The target is the bacterial Nod factor export ATP-binding protein I.

Target sequence: MDVVVGKNLTKYYKKFKALDSANFEIKEGECFGFLGPNGAGKTTIMGMIYGFITLSEGEIKIFGIKIDEKTLPKLKRRIGVIPQDNNLDPDLNVLENLIVYARYFDISKNEAIRRAKELLKFVKLEEWSKINVRKLSGGMQRKLIFARGLINDPDIIILDEPTTGLDPRSRRQIWDKIEVLKHSGKTLILTTHYMEEAEKLCDRLAIMDKGKILIIDTPQNLSIKFGGNLEHVYLNMTEG

Starting nanobody, numbered sequentially along its chain: EVQLVESGGGLVQAGGSLRLSCVASGIDIVQSILAWYRQPPGNERDWVATIVLVLRVYADSVKGRFTVSRDNAKNTLYLQMNSLEPEDTATYYCWDYDNRIWGQGTLVTVSS

A model of the two together, with the target as the first chain:
């Protein structure tokens, strides 16, 4: 049932303790969120799950397999990443960005083209497939990054602050696409500092501050337990 | 109007294989969230597999044995079932999430 298990996750950067004994489990098929202010440790946890940030202490298991340098390459093939930062190849067009990325996953050229066209229609970029990505708006670039994160048919989809910096229309469009992923039955791991995003999308969420997980529960239970909405819970638990 | 019609069920020996089809009309099966469910005799419907876009998700009981696929030109969803066990005996249904539509089902019987 548990797909990702973090035990005693601790990370130091010199004197700074970016994570302090974080514990969590993520169940198969749920959308699990990490909610907290910038600097709370959300990106550090995501980096540990995807394997580009090494632990100082503790361990992470994915699919019951401990993450280390020997296991990580195989695990990464089952993970899709929709990063916060724009890392599209600016020398490639829309379609090419997906097809070239698919080669990381040993997907044949013909299969990559087929998948890319389906995904571009899904994010409403089909008519833009031959356009260089530099000509896309920020919202359109976000949609392309979203589509790219799905090309390998991952078991776990990581969404790192998926709507930060987007206008309200673009944010709503990304939320609608995340809802489709939730209903597919895939496991989603989401980071956000927007309470509305966490409340709308997450089945369970961890509230984080100063490198610590303060509480894990459903948005509904958190609201009931603290007599308010999720924003009230968040403010009461972070920086009192 | 949305319709889903399953076919391909029948009697098969344990260890055998069978391919179910679900022909859809009124929807775009590529962009739709489609699923296979099964109802064992005297039991409730159990989820088997879901397909949307490039994404495939399987119940633990069928992982490695069952594969969902589709033929976009025929607007048809498939369930390839290998290494069948008597426990796989059920009526199999396809399901369209957005329209909340079931097919009529196709019976699979796996003999020991």
């Amino acid at each position: 049932m548990d797909v990702v298990v973090g035990k005693n996750l601790t990370k130091y950067y010199k004197k700074f303790k970016a994570l302090d004994s974080a514990n969590f489990e993520i169940k198969e098929g749920e959308c699990f969120g990490f909610l907290g202010p910038n600097g709370a440790g959300k990106t550090t946890i995501m980096g540990m799950i995807y394997g580009f940030i090494t632990l100082s202490e503790g361990e992470i298991k994915i699919f019951g397999i401990k993450i280390d340098e020997k296991t990580l390459p195989k695990l990464k093939r089952r993970i899709g990443v929709i990063p916060q930062d724009n890392n599209l190849d600016p020398d490639l067009n829309v379609l090419e960005n997906l097809i070239v990325y698919a080669r990381y996953f040993d997907i044949s050229k013909n299969e990559a083209i087929r998948r890319a066209k389906e995904l571009l229609k899904f994010v409403k970029l089909e008519e833009w497939s031959k356009i260089n990505v530099r000509k896309l708006s920020g919202g359109m670039q976000r949609k392309l990054i979203f589509a790219r994160g799905l090309i390998n048919d991952p078991d776990i989809i990581i969404l790192d602050e998926p709507t930060t910096g987007l206008d309200p229309r673009s944010r709503r469009q990304i939320w609608d696409k995340i809802e489709v992923l939730k209903h597919s039955g895939k496991t989603l791991i989401l980071t956000t500092h927007y309470m509305e995003e966490a409340e709308k999308l997450c089945d369970r969420l961890a509230i984080m501050d100063k490198g610590k997980i303060l509480i894990i529960d459903t948005p509904q239970n958190l609201s009931i337990k603290f007599g308010g909405n999720l924003e009230h819970v968040y403010l009461n638990m972070t920086e009192g | 109007e949305v319709q889903l019609v399953e076919s391909g069920g029948g009697l098969v020996q344990a260890g055998g294989s069978l391919r179910l089809s679900c022909v859809a009309s009124g929807i775009d099966i590529v962009q739709s969230i489609l699923a296979w469910y099964r109802q064992p005799p005297g039991n409730e419907r159990d989820w088997v597999a879901t397909i949307v876009l490039v994404l495939r998700v399987y119940a633990d009981s069928v992982k490695g044995r069952f594969t969902v696929s589709r033929d976009n030109a025929k607007n048809t969803l498939y369930l390839q079932m290998n290494s069948l066990e008597p426990e796989d005996t059920a009526t199999y249904y396809c399901w369209d999430y957005d329209n909340r539509i079931w097919g009529q089902g196709t019976l699979v019987t796996v003999s020991s």

However plausible they look, the structures and binding effects below are computed, not measured.

## Mutant 1: V57I

The predicted binding call for V57I is a large loss against the starting design, our first baseline. Val57, in the binder's CDR2, rests against target loop residues Gly185 and Lys186. With isoleucine, no reliable bound arrangement emerges. The swap adds only one carbon, which suggests little spare room here.

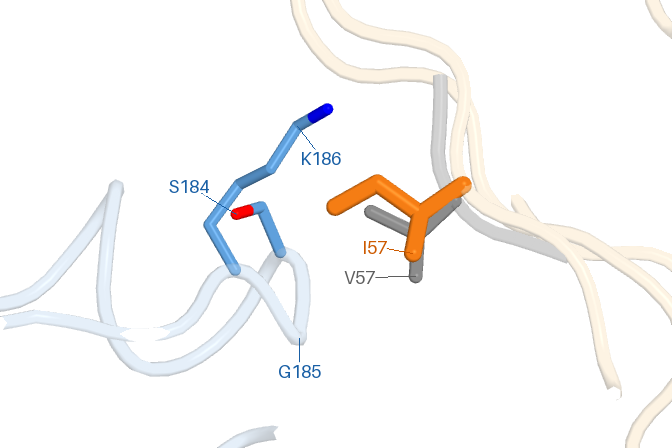
V57I overlaid on the earlier pose, with the old side chain gray, the new one orange, and target Ser184, Gly185 and Lys186 blue. Dashes in these pictures mark polar contacts in a single prediction; only those that persist from model to model count as bonds in the text.

## Mutant 2: Y97H

The computed outcome of Y97H is improved binding. Tyr97 in CDR3 lies against target His183 and hydrogen-bonds to it, and histidine does both too. The smaller ring may fit more comfortably, but the contacts alone do not explain the gain. Y97H joins the baseline.

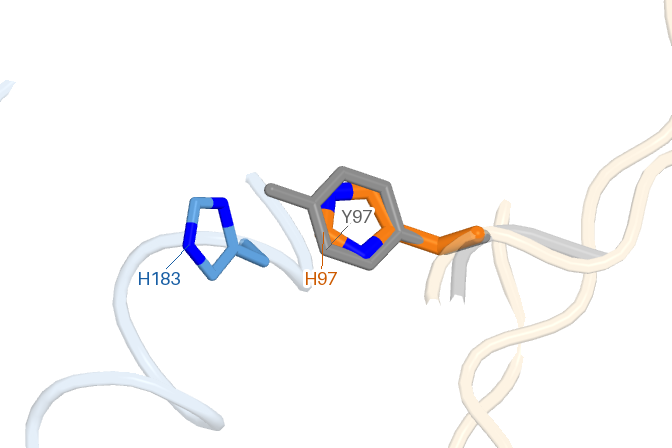
Y97H beside target His183.

## Mutant 3: T50H

Our model estimates that T50H diminishes binding. Thr50 in CDR2 touches target Ser184. Histidine keeps that contact and adds a hydrogen bond to the backbone of target His183. Accommodating the ring may cost more than the new bond repays, and Thr50 stays.

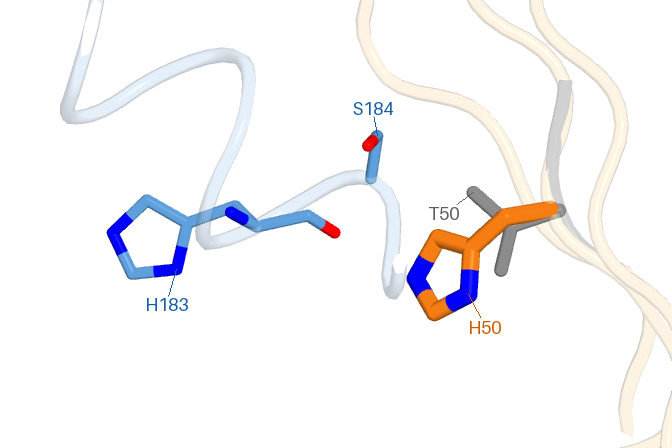
T50H with target His183 and Ser184.

## Mutant 4: I33M, L53P, L55G, R56S

This mutant is predicted to be a far weaker binder than the baseline. Before the swaps, binder Ile33 contacts target Val180 and His183, binder Leu53 meets target Leu119 and Phe122, and binder Leu55 leans on target Lys186. Binder Arg56 makes backbone hydrogen bonds to target Asp153 and Lys186. The mutant cannot be placed with confidence and is dropped. Proline restricts a backbone and glycine loosens it, so CDR2 may change shape, but no single swap can be blamed.

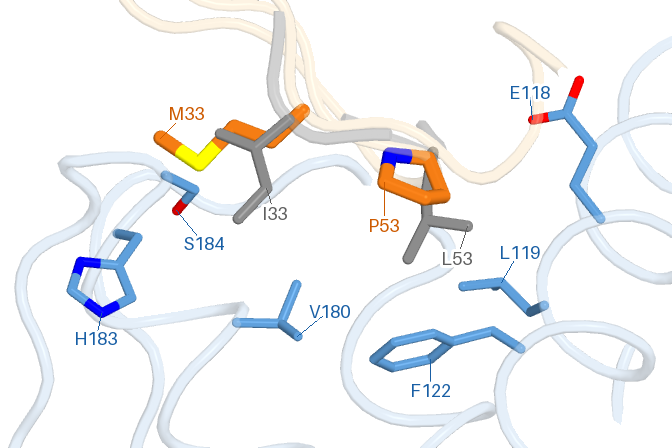
I33M and L53P overlaid on the earlier pose, near target Leu119, Phe122, Val180 and His183.

## Mutant 5: R56Y

Per the prediction, R56Y appears to compromise binding severely. Binder Arg56 sits near the like charge of target Arg114, so a neutral residue could ease repulsion, and its backbone hydrogen bonds need no particular side chain in principle. Yet tyrosine yields no convincing complex. Perhaps a rigid ring disturbs the loop geometry behind those bonds. Arg56 remains.

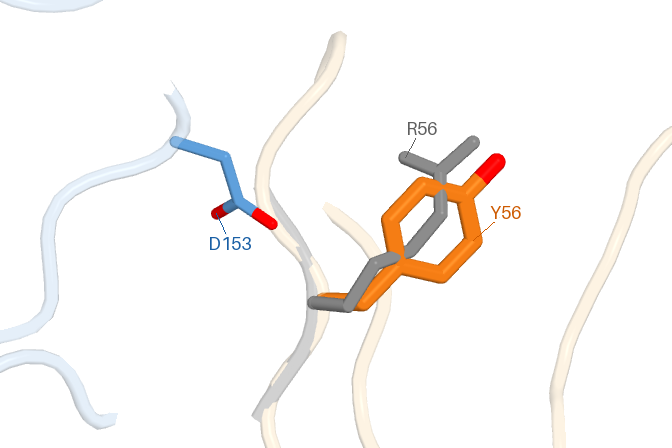
R56Y overlaid on the earlier pose, beside target Asp153.

## Mutant 6: D28S, I33A, L55F, V57Q

When these swaps enter the baseline, modelled binding declines sharply, and they are discarded. D28S removes the charge that forms a salt bridge with target Lys121, and I33A trims the side chain touching target Val180 and His183. L55F and V57Q add bulk beside target Lys186. The new pose is uncertain, and lost contacts cannot be separated from possible crowding.

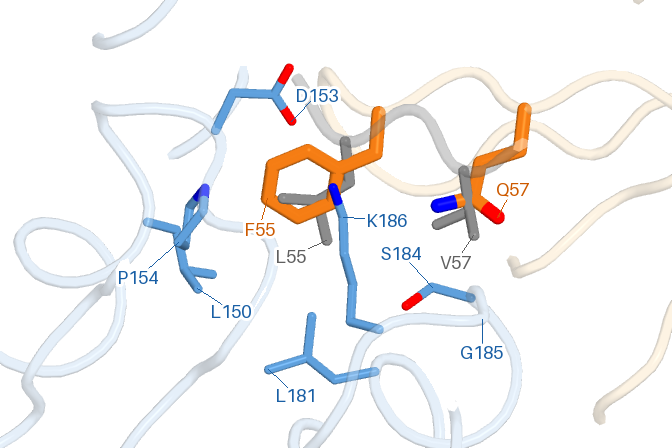
L55F and V57Q among target Asp153, Ser184, Gly185 and Lys186.

## Mutant 7: V54I

The predicted binding call for V54I is a large loss. Val54 in CDR2 nestles against target helix residues Arg115 and Leu119, whereas the isoleucine mutant has no dependable placement. Both side chains are hydrophobic and beta-branched, so size is the likely problem. Val54 stays.

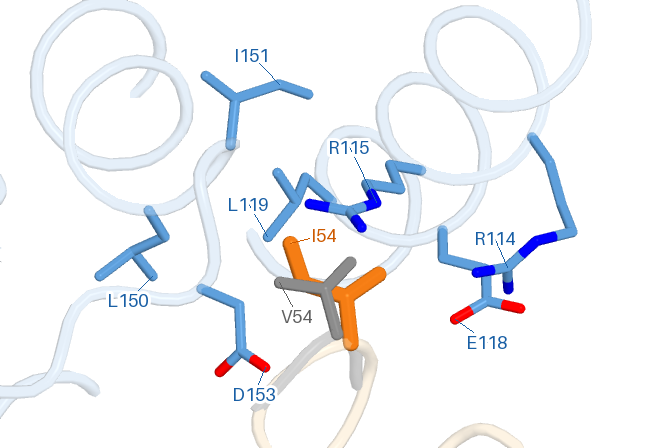
V54I near target Arg115, Glu118, Leu119 and Leu150.

## Mutant 8: R56I

The computed outcome of R56I is much poorer engagement of the target. The backbone hydrogen bonds to target Asp153 and Lys186 can no longer be assigned, because the pose is unreliable. Like tyrosine, isoleucine is uncharged and less flexible than arginine, and either property could matter. The baseline is unchanged.

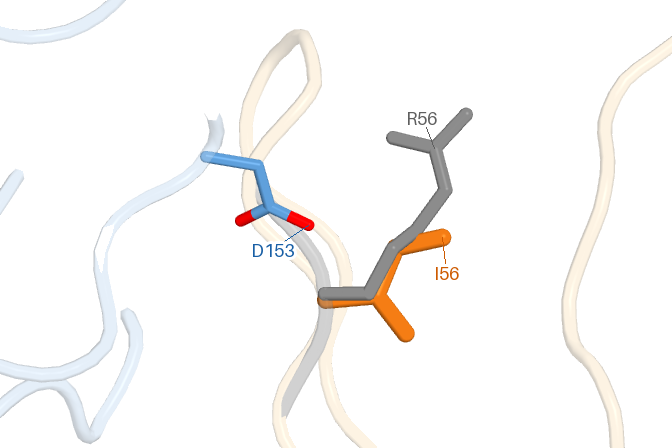
R56I overlaid on the earlier pose, beside target Asp153.

## Mutant 9: I33E

Our model estimates that I33E greatly diminishes binding. Ile33 in CDR1 covers target Val180 and His183, while glutamate gives no trustworthy complex. A carboxylate is costly to strip of water, which probably makes it a poor partner for this partly nonpolar patch. Ile33 is retained.

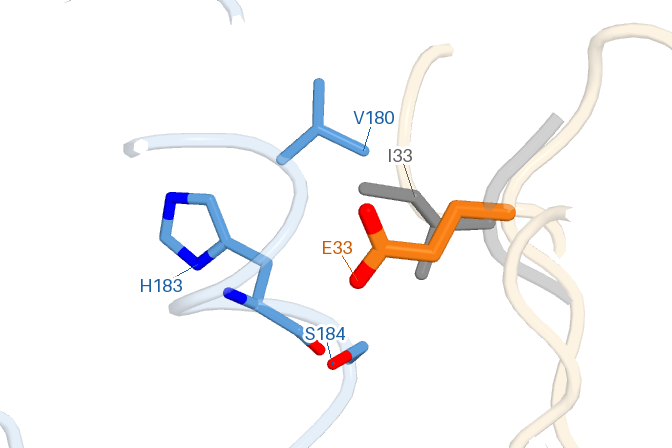
I33E overlaid on the earlier pose, facing target Val180, His183 and Ser184.

## Mutant 10: I29V, Q31L, S32K, V57S

This mutant is predicted to bind about as well as the baseline. Binder positions 29 and 32 make no lasting target contact before or after. Leucine at 31 keeps glutamine's contacts with target Lys121 and Phe122 but loses its hydrogen bond to the backbone of target Glu118. Serine at 57 trades contact with target Lys186 for a hydrogen bond to the backbone of target Ser184.

Elsewhere, binder Asn72 gains a hydrogen bond to target Glu118, and binder His97 loses its bond to target His183. Gains and losses may cancel, and the set is not adopted.

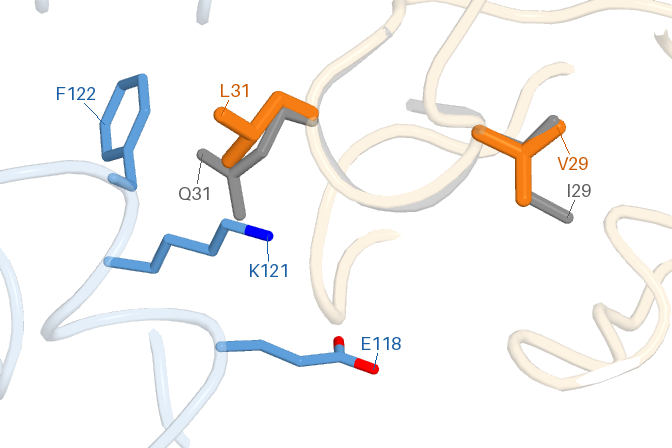
Q31L and I29V with target Glu118, Lys121 and Phe122.

## Mutant 11: V57S

Per the prediction, V57S alone appears to boost binding. Serine gives up valine's contact with target Lys186, still touches target Gly185, and hydrogen-bonds to the backbone of target Ser184. A small hydroxyl seems to suit this loop's accessible backbone, consistent with the loss on enlarging valine to isoleucine. V57S joins Y97H in the baseline.

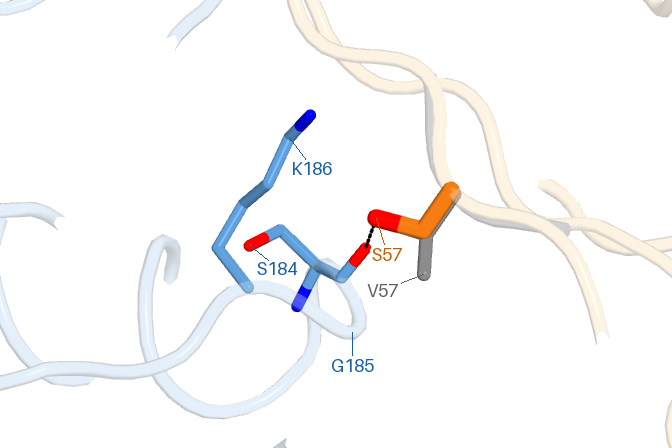
V57S against target Ser184, Gly185 and Lys186.

## Mutant 12: I33V

When I33V enters the baseline, modelled binding holds roughly steady. The shorter valine still meets target His183 but no longer reaches target Val180. That contact seems dispensable, at least with a branched nonpolar side chain in place. With no clear gain, Ile33 stays.

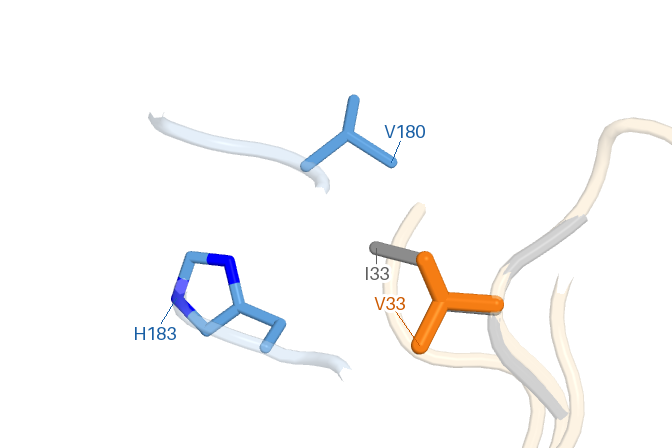
I33V beside target Val180 and His183.

## Mutant 13: D28Q, Q31K, V54E, S57W

The predicted binding call for this combination is a large loss, with no credible pose. D28Q removes the salt-bridge partner of target Lys121, and Q31K puts a positive charge near that same lysine. V54E brings charge to the contact with target Leu119, while S57W replaces a small hydrogen-bonding group with a bulky ring. Any of these could contribute, and none is kept.

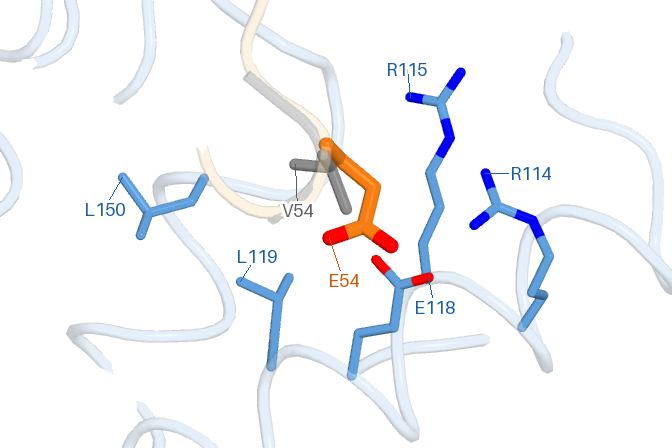
V54E overlaid on the earlier pose, near target Arg115, Glu118 and Leu119.

## Mutant 14: T50Q, V54I, L55F, S57G

The computed outcome of these swaps is a steep loss of binding, and the baseline stands. The mutant has no settled placement, so its contacts are unknown. V54I was very damaging alone and may be enough. The others enlarge the side chains touching target Ser184 and Lys186 and remove the hydroxyl of binder Ser57, with effects that cannot be separated.

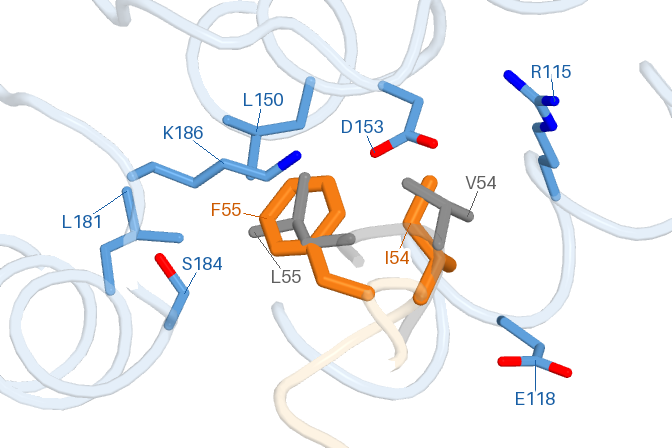
L55F and V54I among target Arg115, Leu150, Asp153 and Lys186.

## Mutant 15: V30L

Our model estimates that V30L diminishes binding. Either residue touches target Glu118, but neighbouring binder Gln31 loses both its hydrogen bond to that residue's backbone and its contact with target Phe122. Binder Leu55 gains contact with target Asp153, and binder Arg70 escapes the like charge of target Arg114, apparently without compensating. The longer leucine may nudge CDR1 out of position. Val30 stays.

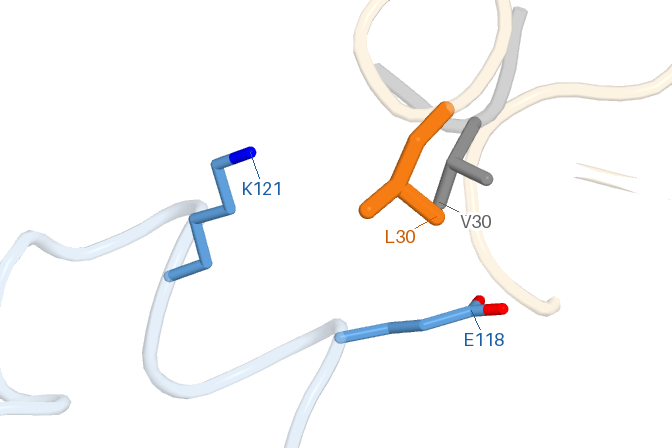
V30L beside target Glu118 and Lys121.

## Mutant 16: Q31L, L53V, R56K, D98Q

This mutant is predicted to be a stronger binder than the baseline. Valine at 53 keeps leucine's contacts with target Leu119 and Phe122 and adds target Glu118. Lysine at 56 preserves the backbone hydrogen bonds to target Asp153 and Lys186 without arginine's close approach to target Arg114. Leucine at 31 retains only the contact with target Lys121, and position 98 has no persistent contact either way.

Binder Val30, Val54 and Leu55 also gain contacts with target Lys121, Leu150 and Asp153, respectively. Closer seating and less repulsion could explain the gain, though no swap earns individual credit. All four enter the baseline.

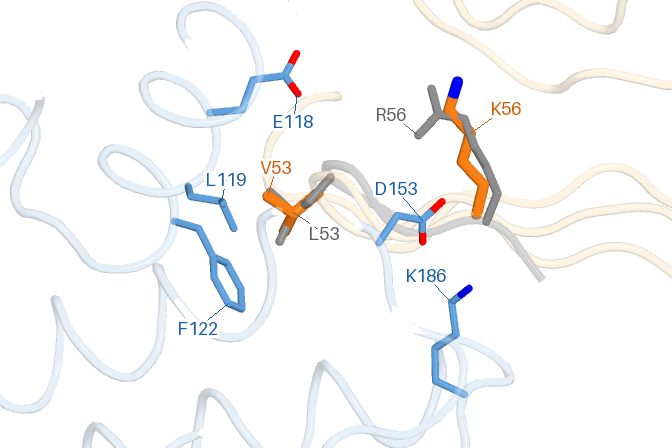
L53V and R56K with target Glu118, Leu119, Phe122, Asp153 and Lys186.

## Mutant 17: L31S, I33L, V53I, L55R

Per the prediction, this set appears to compromise binding severely, leaving the pose unresolved. L31S shrinks the side chain against target Lys121, I33L reshapes the one against target Val180 and His183, and V53I adds bulk by target Leu119 and Phe122. L55R places a positive charge near target Lys186, though also near target Asp153. Crowding or repulsion is plausible but unproven, and the set is dropped.

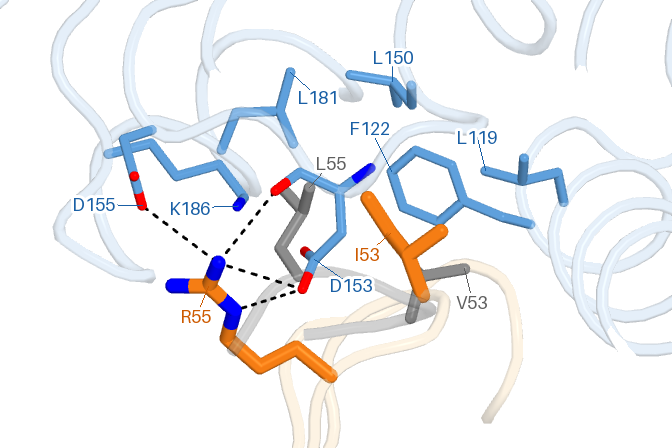
L55R and V53I overlaid on the earlier pose, near target Leu119, Phe122, Asp153 and Lys186.

## Final design

The best design is mutant 16, which carries Q31L, L53V, R56K, V57S, Y97H and D98Q. It is predicted to bind far better than the start, with a confidently modelled interface.

Final sequence: EVQLVESGGGLVQAGGSLRLSCVASGIDIVLSILAWYRQPPGNERDWVATIVVVLKSYADSVKGRFTVSRDNAKNTLYLQMNSLEPEDTATYYCWDHQNRIWGQGTLVTVSS

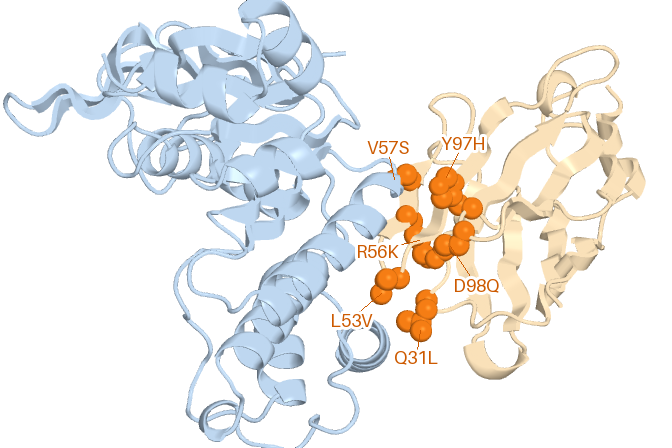
The final complex, with the target pale blue, the binder pale orange, and side chains that differ from the start as orange spheres.

## What this target wants

The predictions favor a closely fitted CDR2. Valines at binder positions 53 and 54 cover the helical patch around target Leu119, Phe122 and Leu150, while binder Thr50, Val52 and Leu55 lie against target Ser184. Position 56 supplies backbone hydrogen bonds and appears to prefer a flexible, positive side chain. Position 57 does best with a small serine that bonds to the target backbone.

Around this core, the favored design pairs binder Asp28 with target Lys121, and framework Arg70 and Asn72 with target Glu118. It has valine at 30, and leucine at 31 against target Lys121. Target His183 is best met by histidine at 97 and isoleucine or valine at 33.

The predictions argue against extra bulk at binder positions 30, 50, 54 and 57, where even one carbon is too much at the last two. They also disfavor a negative charge at 33 and tyrosine or isoleucine at 56.